Nanobody design against the SCP2 sterol-binding domain-containing protein of Dyadobacter frigoris

Target sequence: MSLQILTDRVTTMLGTDSGLDSTVKFKTDEGSVFINAKVVPNTVTNDDLDADCTLEISAKNALKLMDGDLNAMMALMSGKLKIDGDMGVAMKIAETFGGK

Starting nanobody, numbered sequentially along the chain: QVQLQESGGGLVQAGDSLRLSCTTSGSTSSIFPIGWFRQAPGEEREFGASIGWSGSTEYADSVKGRFTISRDNAKNTVYLQMNSLKAEDTAVYYCAALVYGRTPRGGLKRYWGQGTQVTVSS

Modelled complex:
Amino acid sequence: MSLQILTDRVTTMLGTDSGLDSTVKFKTDEGSVFINAKVVPNTVTNDDLDADCTLEISAKNALKLMDGDLNAMMALMSGKLKIDGDMGVAMKIAETFGGK
Amino acid sequence: QVQLQESGGGLVQAGDSLRLSCTTSGSTSSIFPIGWFRQAPGEEREFGASIGWSGSTEYADSVKGRFTISRDNAKNTVYLQMNSLKAEDTAVYYCAALVYGRTPRGGLKRYWGQGTQVTVSS
Repeated sequence: MSLQILTDRVTTMLGTDSGLDSTVKFKTDEGSVFINAKVVPNTVTNDDLDADCTLEISAKNALKLMDGDLNAMMALMSGKLKIDGDMGVAMKIAETFGGK
Repeated sequence: QVQLQESGGGLVQAGDSLRLSCTTSGSTSSIFPIGWFRQAPGEEREFGASIGWSGSTEYADSVKGRFTISRDNAKNTVYLQMNSLKAEDTAVYYCAALVYGRTPRGGLKRYWGQGTQVTVSS
């Protein structure tokens, strides 16, 4: 339920060519949202693959981030969001999605 | 290892301004996200403002329009300009940093400063 909503939101916000030139995974309690931005059009799947950057966050908190109901810095400092991998890519994603 | 030192707190009257400073040292990276949080007595620490790697800023609704965060990389210092202060702004203000290590097993590290007291009286 929340995973599919998250997947649809990520797909919409990513567009056809995000420019990330990386792989990014949202690893949630309901499953994964895997972004391949190394190809055009960029793809989004629910496969649990290794990615250049992994964001560990619950599906509900990911949606709150995107709705602006959860501040990204607060989530990181509190441990509700954990990031592994390329931090520049991760922060771009969080800033892009954190207001919308 | 990163160390954060806050300064600039004090006692002021409602309507006054203050500028807080957060100086970083010991970083293996020259630029990383810095934020200001605050904690009033008996309350949980809350987000105030942050400045990211790209220089983008974010503010809590309660301070938007009154507080401005800025960064001077040459001085390794982040500032919080607090204008039009209210009694409700009374709190200990903490600087926080997120630092990503460049080692093969480096992860995100969280650093807090010791805090600086801001007291706004009527």

All structures and binding effects described here, however plausible, are computed predictions rather than measurements.

Round 1. Scoring of p.Gly52Ala/p.Leu108Ser against the target places it below the parent sequence, here the starting nanobody, in predicted binding. In the parent, Gly52 of CDR2 has no lasting contact, while Leu108 of CDR3 rests against target Leu76 and Met87. Losing that hydrophobic side chain may be costly, but the variant cannot be positioned reliably on the target, and the two mutations cannot be separated.

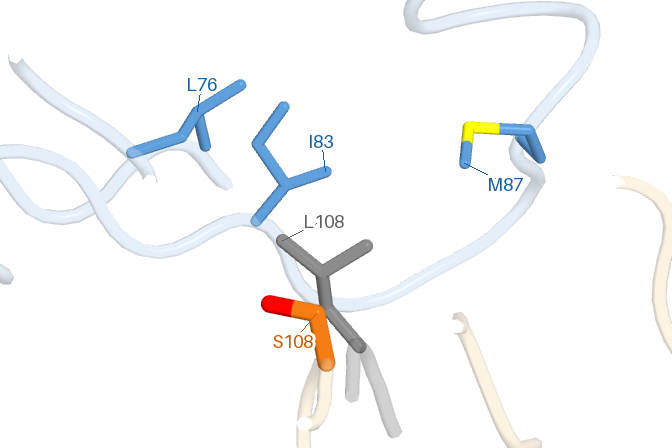
Close-up of p.Leu108Ser with target Leu76, Ile83 and Met87, showing the old side chain in gray, the new in orange and target residues in blue. Each close-up shows one of several predicted models, with close polar atoms joined by dashes; some don't hold up in repeat predictions, and the text doesn't count them.

Round 2. With the parent sequence as the baseline, p.Ser54Asp/p.Leu108Ser lowers predicted affinity. Ser54 in CDR2 makes no consistent contact, and the binding geometry again becomes uncertain. The shared loss of Leu108 suggests a common cause with round 1, although the added negative charge could also contribute.

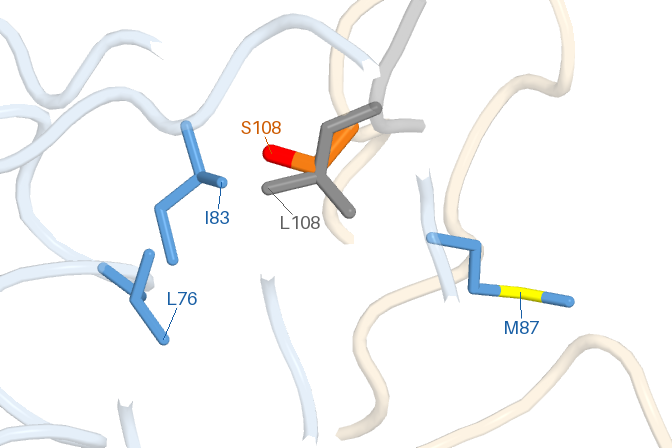
The p.Leu108Ser mutation beside target Leu76, Ile83 and Met87.

Round 3. The p.Pro33Glu/p.Ile34Thr variant is predicted to bind the target better. Both CDR1 positions previously only graze target Met73. Thr34 still does, but Glu33 now lies against it, presumably using the methylene groups beneath its charged tip. Elsewhere, Phe47 loses target Met74, Trp53 loses target Met87, and Arg110 loses its hydrogen bond to the backbone of target Leu76. Better coverage of Met73 may outweigh these losses, though neither mutation is tested alone. The variant becomes the parent sequence.

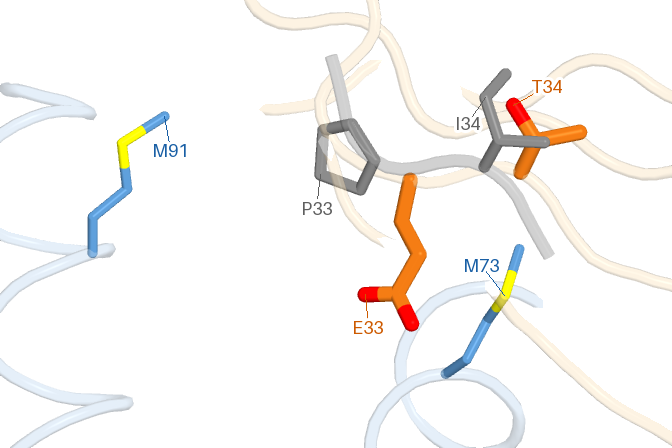
The p.Pro33Glu/p.Ile34Thr mutations with target Met73 and Met91.

Round 4. Scoring of p.Leu108His places its predicted binding level with the parent sequence, which is retained. Leucine contacts target Leu76, Ile83 and Met87, whereas histidine keeps Leu76 and exchanges the others for target Lys82. The position evidently tolerates some polarity, perhaps because the ring still offers a surface for packing.

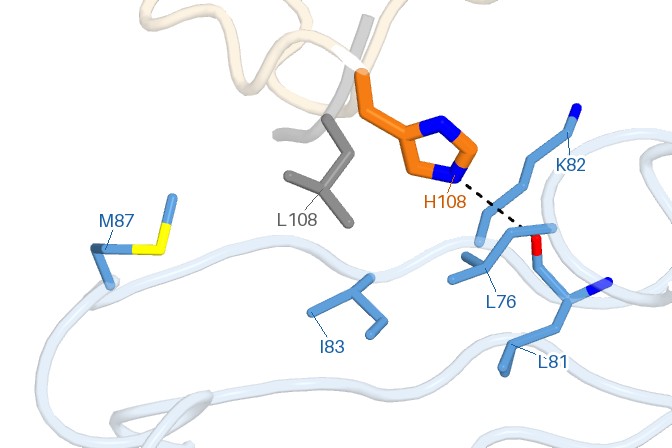
The p.Leu108His mutation among target Leu76, Leu81, Lys82, Ile83 and Met87.

Round 5. Relative to the parent sequence, p.Trp53Ile/p.Ala96Ile/p.Arg105Tyr/p.Arg110Tyr sharply lowers predicted affinity. In the parent, Trp53 of CDR2 covers target Met91. In CDR3, Arg105 brushes target Asp84, and Ala96 and Arg110 both meet target Met77. No dependable model of the complex emerges. A branched isoleucine and a rigid tyrosine might crowd Met77, but any of the mutations could contribute.

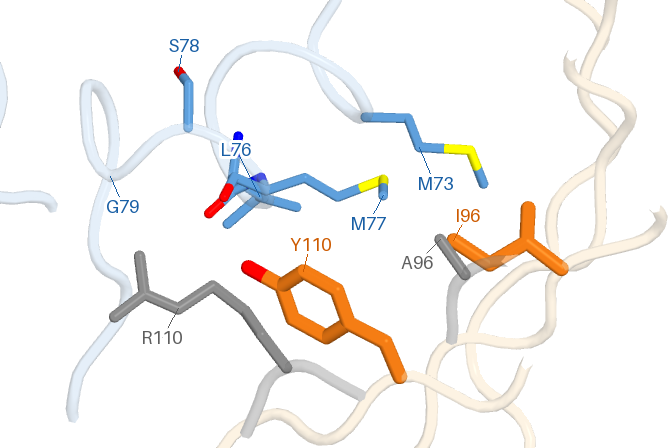
The p.Ala96Ile/p.Arg110Tyr mutations with target Met73, Leu76, Met77, Ser78 and Gly79.

Round 6. The p.Phe32Asp/p.Gly35Ile/p.Trp53Tyr/p.Gly106Lys variant is expected to bind less well than the parent sequence. In CDR1, Ile35 turns a glancing contact with target Met73 into packing, and framework Arg45 gains target Met74. However, Asp32 and Tyr53 both lose their predecessors' contact with target Met91, while CDR3 position 106 remains unengaged. Glu58 also loses its hydrogen bond to target Asn71, and Leu98 and Leu108 lose target Met73 and Met87, respectively. Uncovering hydrophobic methionine side chains is a plausible cost.

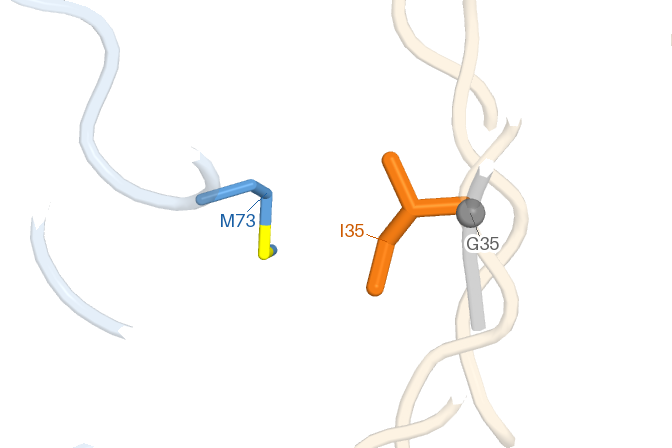
The p.Gly35Ile mutation next to target Met73.

Round 7. Scoring of p.Leu108Ser alone places it below the parent sequence in predicted binding. Serine keeps contact with target Met87 but gives up target Leu76 and Ile83, and Trp53 separates from target Met91. In this setting the small polar side chain seems unable to replace leucine's packing, which supports the suspicion raised in rounds 1 and 2.

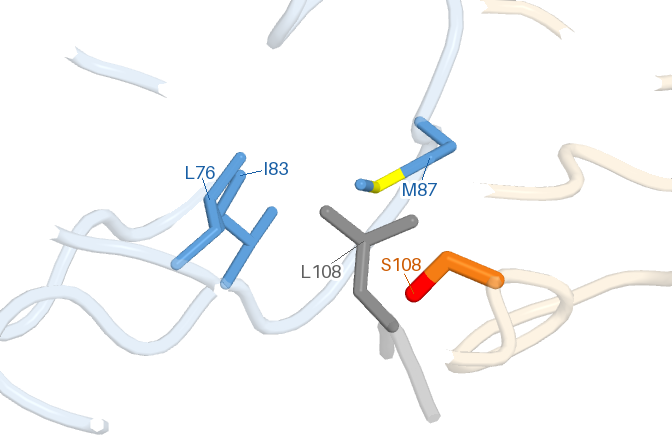
The p.Leu108Ser mutation with target Leu76, Ile83 and Met87.

Round 8. With the parent sequence as the baseline, p.Glu58Asn leaves predicted affinity about the same. The shorter, neutral side chain in CDR2 loses the hydrogen bond to target Asn71, while Arg105 gains contact with target Gly85. The bond appears dispensable, possibly because water competes for such polar groups or because the new contact compensates. Glu58 stays.

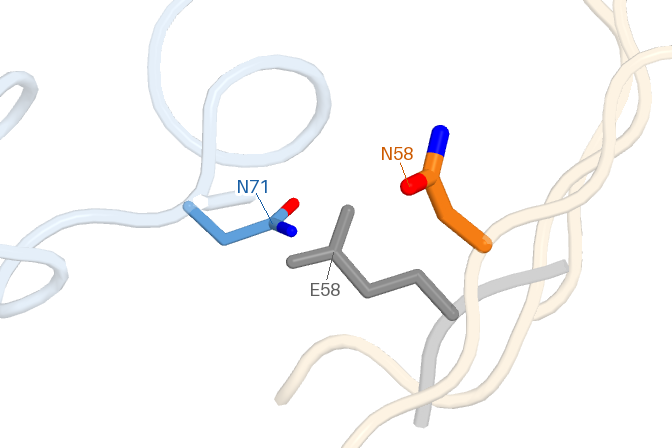
The p.Glu58Asn mutation near target Asn71.

Round 9. The p.Gly107Ile variant is predicted to bind the target better. Glycine at this CDR3 position only skims target Ile83 and Asp84, whereas isoleucine packs against Asp84 on a target strand. Phe32 gains target Ala90, Trp53 regains target Met87, and Pro104 forms a main-chain hydrogen bond with that methionine, although Leu108 loses contact with it. A branched side chain may both add contact surface and restrict a flexible loop. The gain belongs to this single mutation, which enters the parent sequence.

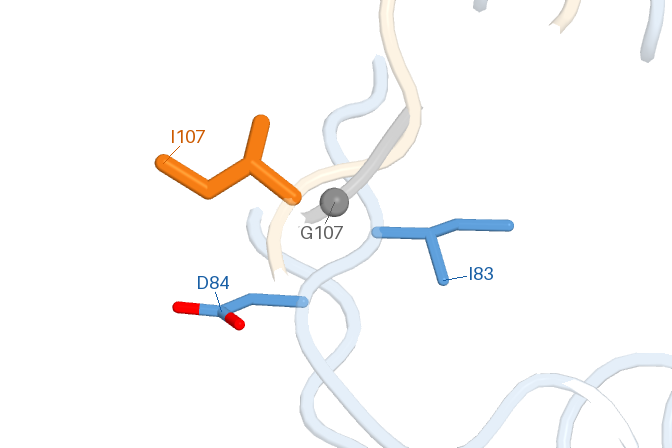
The p.Gly107Ile mutation with target Ile83 and Asp84.

Round 10. Scoring of p.Ser50Met/p.Pro104Trp/p.Gly106His/p.Leu108Val places its predicted binding far below the parent sequence. Ser50 of CDR2 only grazes target Met73, but in the parent Pro104, Gly106 and Leu108 form main-chain hydrogen bonds with target Met87, Gly85 and Ile83, respectively. The variant has no reliable bound arrangement. Proline and glycine have unusual backbone preferences, so replacing them may disturb the loop shape that these bonds require.

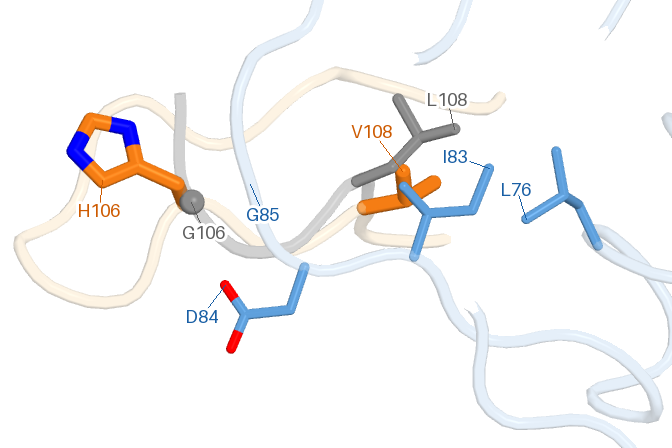
The p.Gly106His/p.Leu108Val mutations with target Leu76, Ile83, Asp84 and Gly85.

Round 11. Against the parent sequence, now carrying Ile107, p.Leu108Ser again lowers predicted affinity. Leucine packs against target Leu76 and Ile83 and bonds to the Ile83 backbone, while serine only brushes these residues. Phe32 also loses target Ala90, and Trp53 and Pro104 stop packing against target Met87. In this background, shortening the side chain seems to loosen neighboring contacts too.

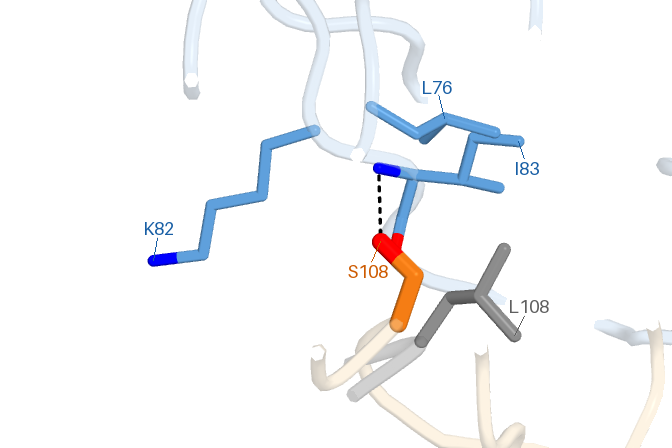
The p.Leu108Ser mutation alongside target Leu76, Lys82 and Ile83.

Round 12. The p.Phe32Trp/p.Tyr100Asn/p.Ile107Arg/p.Arg110Leu variant is predicted to bind much worse than the parent sequence. Each mutation replaces an engaged residue. Phe32 covers target Ala90 and Met91, Tyr100 of CDR3 meets target Met87, Ile107 meets target Asp84, and Arg110 hydrogen-bonds to the backbone of target Met77 and Ser78. A leucine side chain cannot donate those bonds, but the complex is too uncertain to single out a cause.

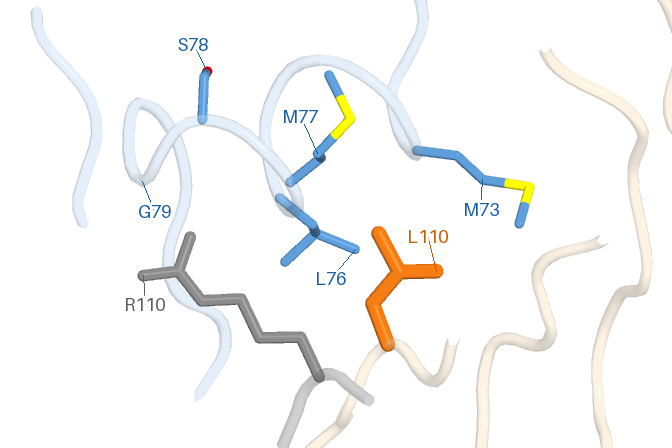
The p.Arg110Leu mutation with target Met73, Leu76, Met77, Ser78 and Gly79.

Round 13. Scoring of p.Leu98Ile/p.Tyr100Leu places it far below the parent sequence in predicted binding. In CDR3, Ile98 retains leucine's contacts with target Met73, Leu76 and Met77, and Leu100 keeps target Met87 while adding Met91. Elsewhere, Phe32, Phe47 and Trp53 lose target Ala90, Met73 and Met87, respectively. The local contacts do not explain so large a drop, which may reflect a poorer fit across the wider interface.

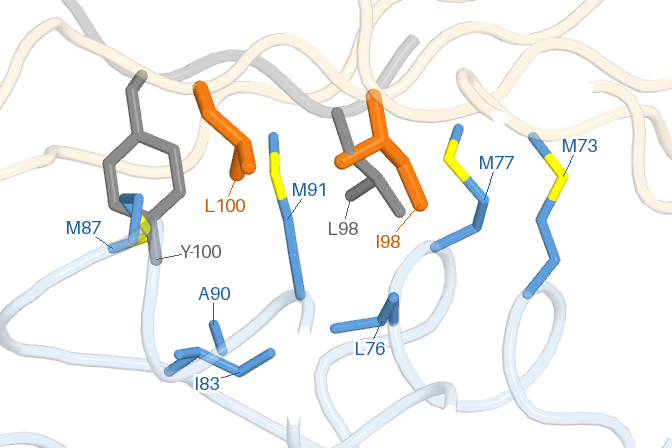
The p.Leu98Ile/p.Tyr100Leu mutations with target Met73, Leu76, Met77, Ile83, Met87, Ala90 and Met91.

Round 14. With the parent sequence as the baseline, p.Leu98Ile alone lowers predicted affinity. Isoleucine holds target Leu76 and Met77 but loses Met73. Trp53 and Pro104 stop packing against target Met87, and Arg110 loses its bond to the backbone of target Ser78. Isoleucine branches closer to the main chain than leucine, a shape that apparently fits less well among the present neighbors.

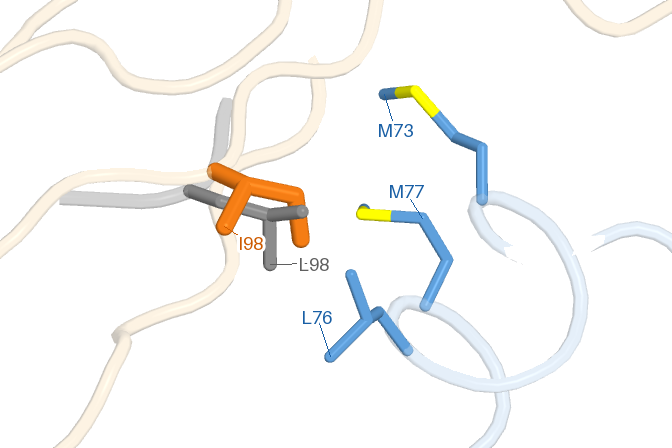
The p.Leu98Ile mutation with target Met73, Leu76 and Met77.

Round 15. The p.Ser30Val/p.Tyr100Leu/p.Gly106Tyr/p.Leu108Met variant is expected to bind less well than the parent sequence. Val30 in CDR1 loses serine's slight contact with target Met87. Leu100 keeps that methionine, and Tyr106 packs against it but lacks glycine's main-chain bond to target Gly85. Met108 holds target Leu76 while losing both packing and hydrogen bonding to Ile83. Pro104 loses its bond to target Met87, and Phe32 and Phe47 lose target Ala90 and Met73. The added hydrophobic contact probably cannot repay the disrupted backbone pairing.

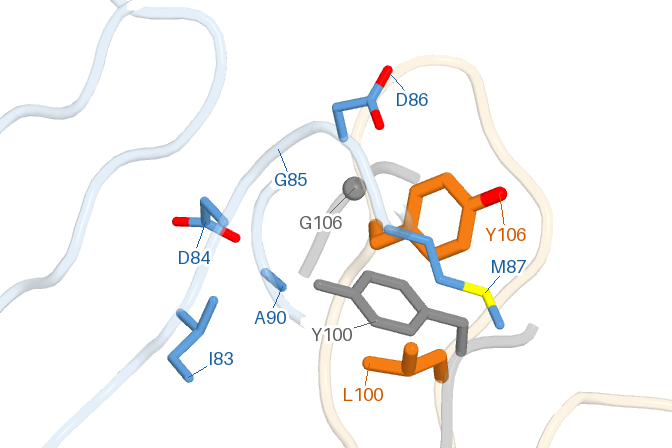
The p.Tyr100Leu/p.Gly106Tyr mutations with target Ile83, Asp84, Gly85, Asp86, Met87 and Ala90.

Round 16. Scoring of p.Phe32Ile/p.Trp53Phe/p.Leu98Tyr/p.Ile107His places its predicted binding far below the parent sequence. The mutations shrink the aromatic residues over target Met87, Ala90 and Met91, enlarge the residue facing target Met73, Leu76 and Met77, and remove the isoleucine beside target Asp84. Crowding at position 98 is conceivable, but without a trustworthy bound structure the cause remains open.

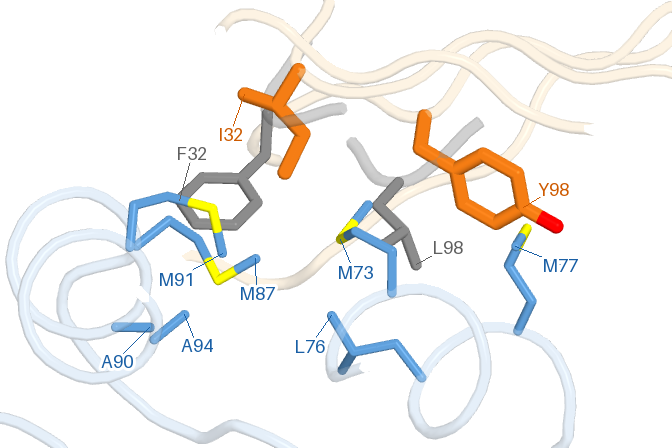
The p.Phe32Ile/p.Leu98Tyr mutations with target Met73, Leu76, Met77, Met87, Ala90, Met91 and Ala94.

Round 17. With the parent sequence as the baseline, p.Ser30Asn/p.Leu98Ile/p.Tyr100Leu/p.Leu108Ser raises predicted affinity. Asn30 packs against target Met87, which serine only grazes, and Ile98 retains target Met73, Leu76 and Met77. Leu100 keeps target Met87 and adds Ile83. Ser108 gives up target Leu76 but preserves the packing and main-chain bond with Ile83, and its hydroxyl adds a bond to that residue's backbone. Phe32 gains target Ile83 and Ile107 gains target Lys82, while Pro104 loses target Met87 and Glu58 loses its bond to target Asn71.

Three of these mutations appear in earlier variants with weaker predicted binding. One interpretation is that Leu100 and Phe32 now supply the hydrophobic cover for target Ile83, freeing position 108 for a polar role. Asn30 is never tested alone, so the credit goes to the combination, which becomes the parent sequence.

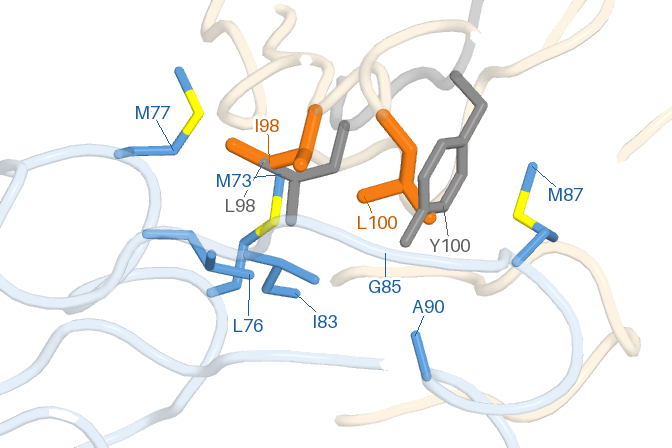
The p.Leu98Ile/p.Tyr100Leu mutations with target Met73, Leu76, Met77, Ile83, Gly85, Met87 and Ala90.

Round 18. The p.Ser108Thr/p.Tyr111Asn variant is predicted to bind much worse than the parent sequence. Thr108 preserves serine's packing and hydrogen bonds with target Ile83, and Asn111 in CDR3, like the tyrosine, only brushes target Met77. Arg110 gains target Leu76, while Phe32 loses target Met87. These modest differences do not account for the size of the drop.

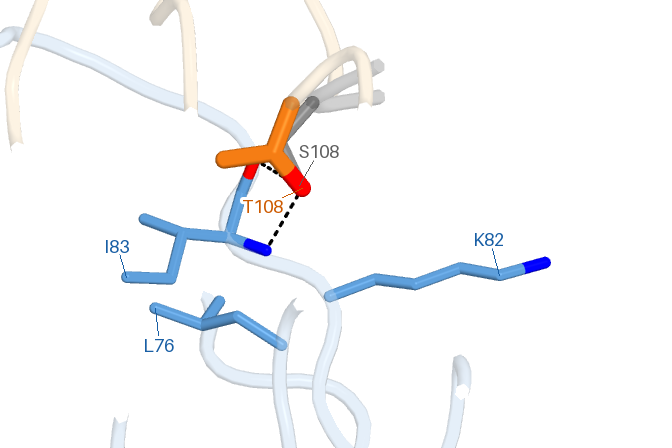
The p.Ser108Thr mutation with target Leu76, Lys82 and Ile83.

Round 19. Scoring of p.Trp53Ile/p.Ser54Met places its predicted binding level with the parent sequence, which is retained. Ile53 keeps tryptophan's contacts with target Met87 and Met91, and Met54 packs against Met91, which serine only skims. A pair of aliphatic side chains can apparently stand in for the aromatic ring here.

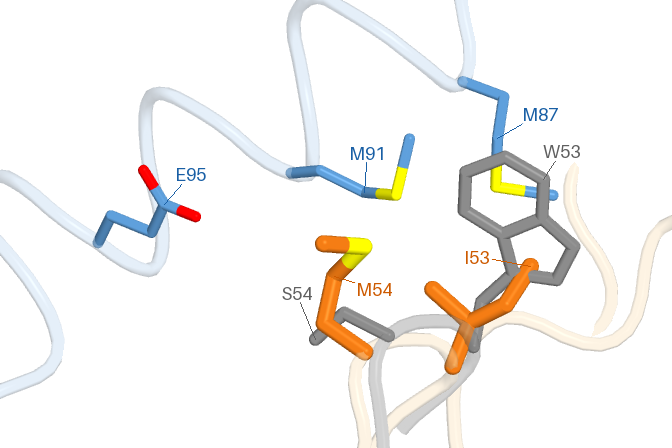
The p.Trp53Ile/p.Ser54Met mutations with target Met87, Met91 and Glu95.

The best design overall is the round 17 variant, which also carries the mutations from rounds 3 and 9. It is predicted to bind far better than the starting nanobody, and its interface is modelled with confidence.

Final sequence: QVQLQESGGGLVQAGDSLRLSCTTSGSTSNIFETGWFRQAPGEEREFGASIGWSGSTEYADSVKGRFTISRDNAKNTVYLQMNSLKAEDTAVYYCAAIVLGRTPRGISKRYWGQGTQVTVSS

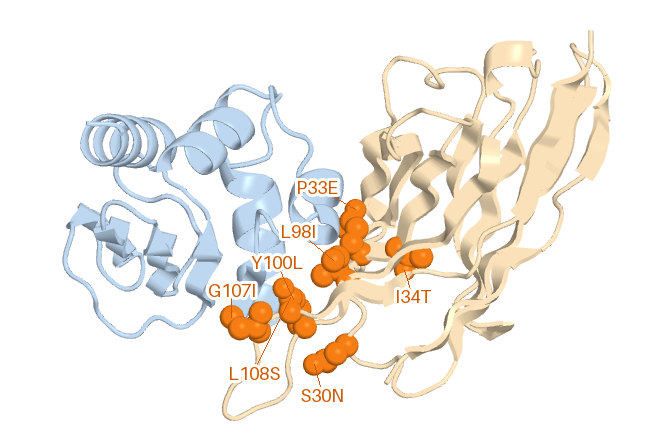
The whole final complex, with the target in pale blue, the nanobody in pale orange and side chains that differ from the start as orange spheres.

The predictions favor a binder that covers the target's methionine-rich helices with closely fitting, largely nonpolar surfaces. Framework Phe37, Phe47 and Trp112, together with Glu33, a small Ala96 and an aliphatic Ile98, enclose the patch formed by target Met73, Met74, Leu76 and Met77. Phe32, Trp53, Leu100 and Asn30 cover the patch formed by target Ile83, Met87, Ala90 and Met91. Hydrophobic bulk seems useful there, although position 53 need not be aromatic when Met54 accompanies it.

The favored polar contacts mostly address the target's backbone. Arg110 donates hydrogen bonds to target Met77 and Ser78, and Ser108 pairs with target Ile83, while the branched Ile107 lies along target Lys82 and Asp84. Glu58 forms a salt bridge with target Lys100 in the final model, but its value is untested.

The predictions argue against uncovering target Met91 or disrupting the CDR3 pairing with the target strand. Variants replacing Phe32, Gly106, Ile107 or Arg110 all fare worse, though always with other mutations present. They also discourage introducing Ile98 or Ser108 in isolation, since these residues are favored only as part of the set with Asn30 and Leu100.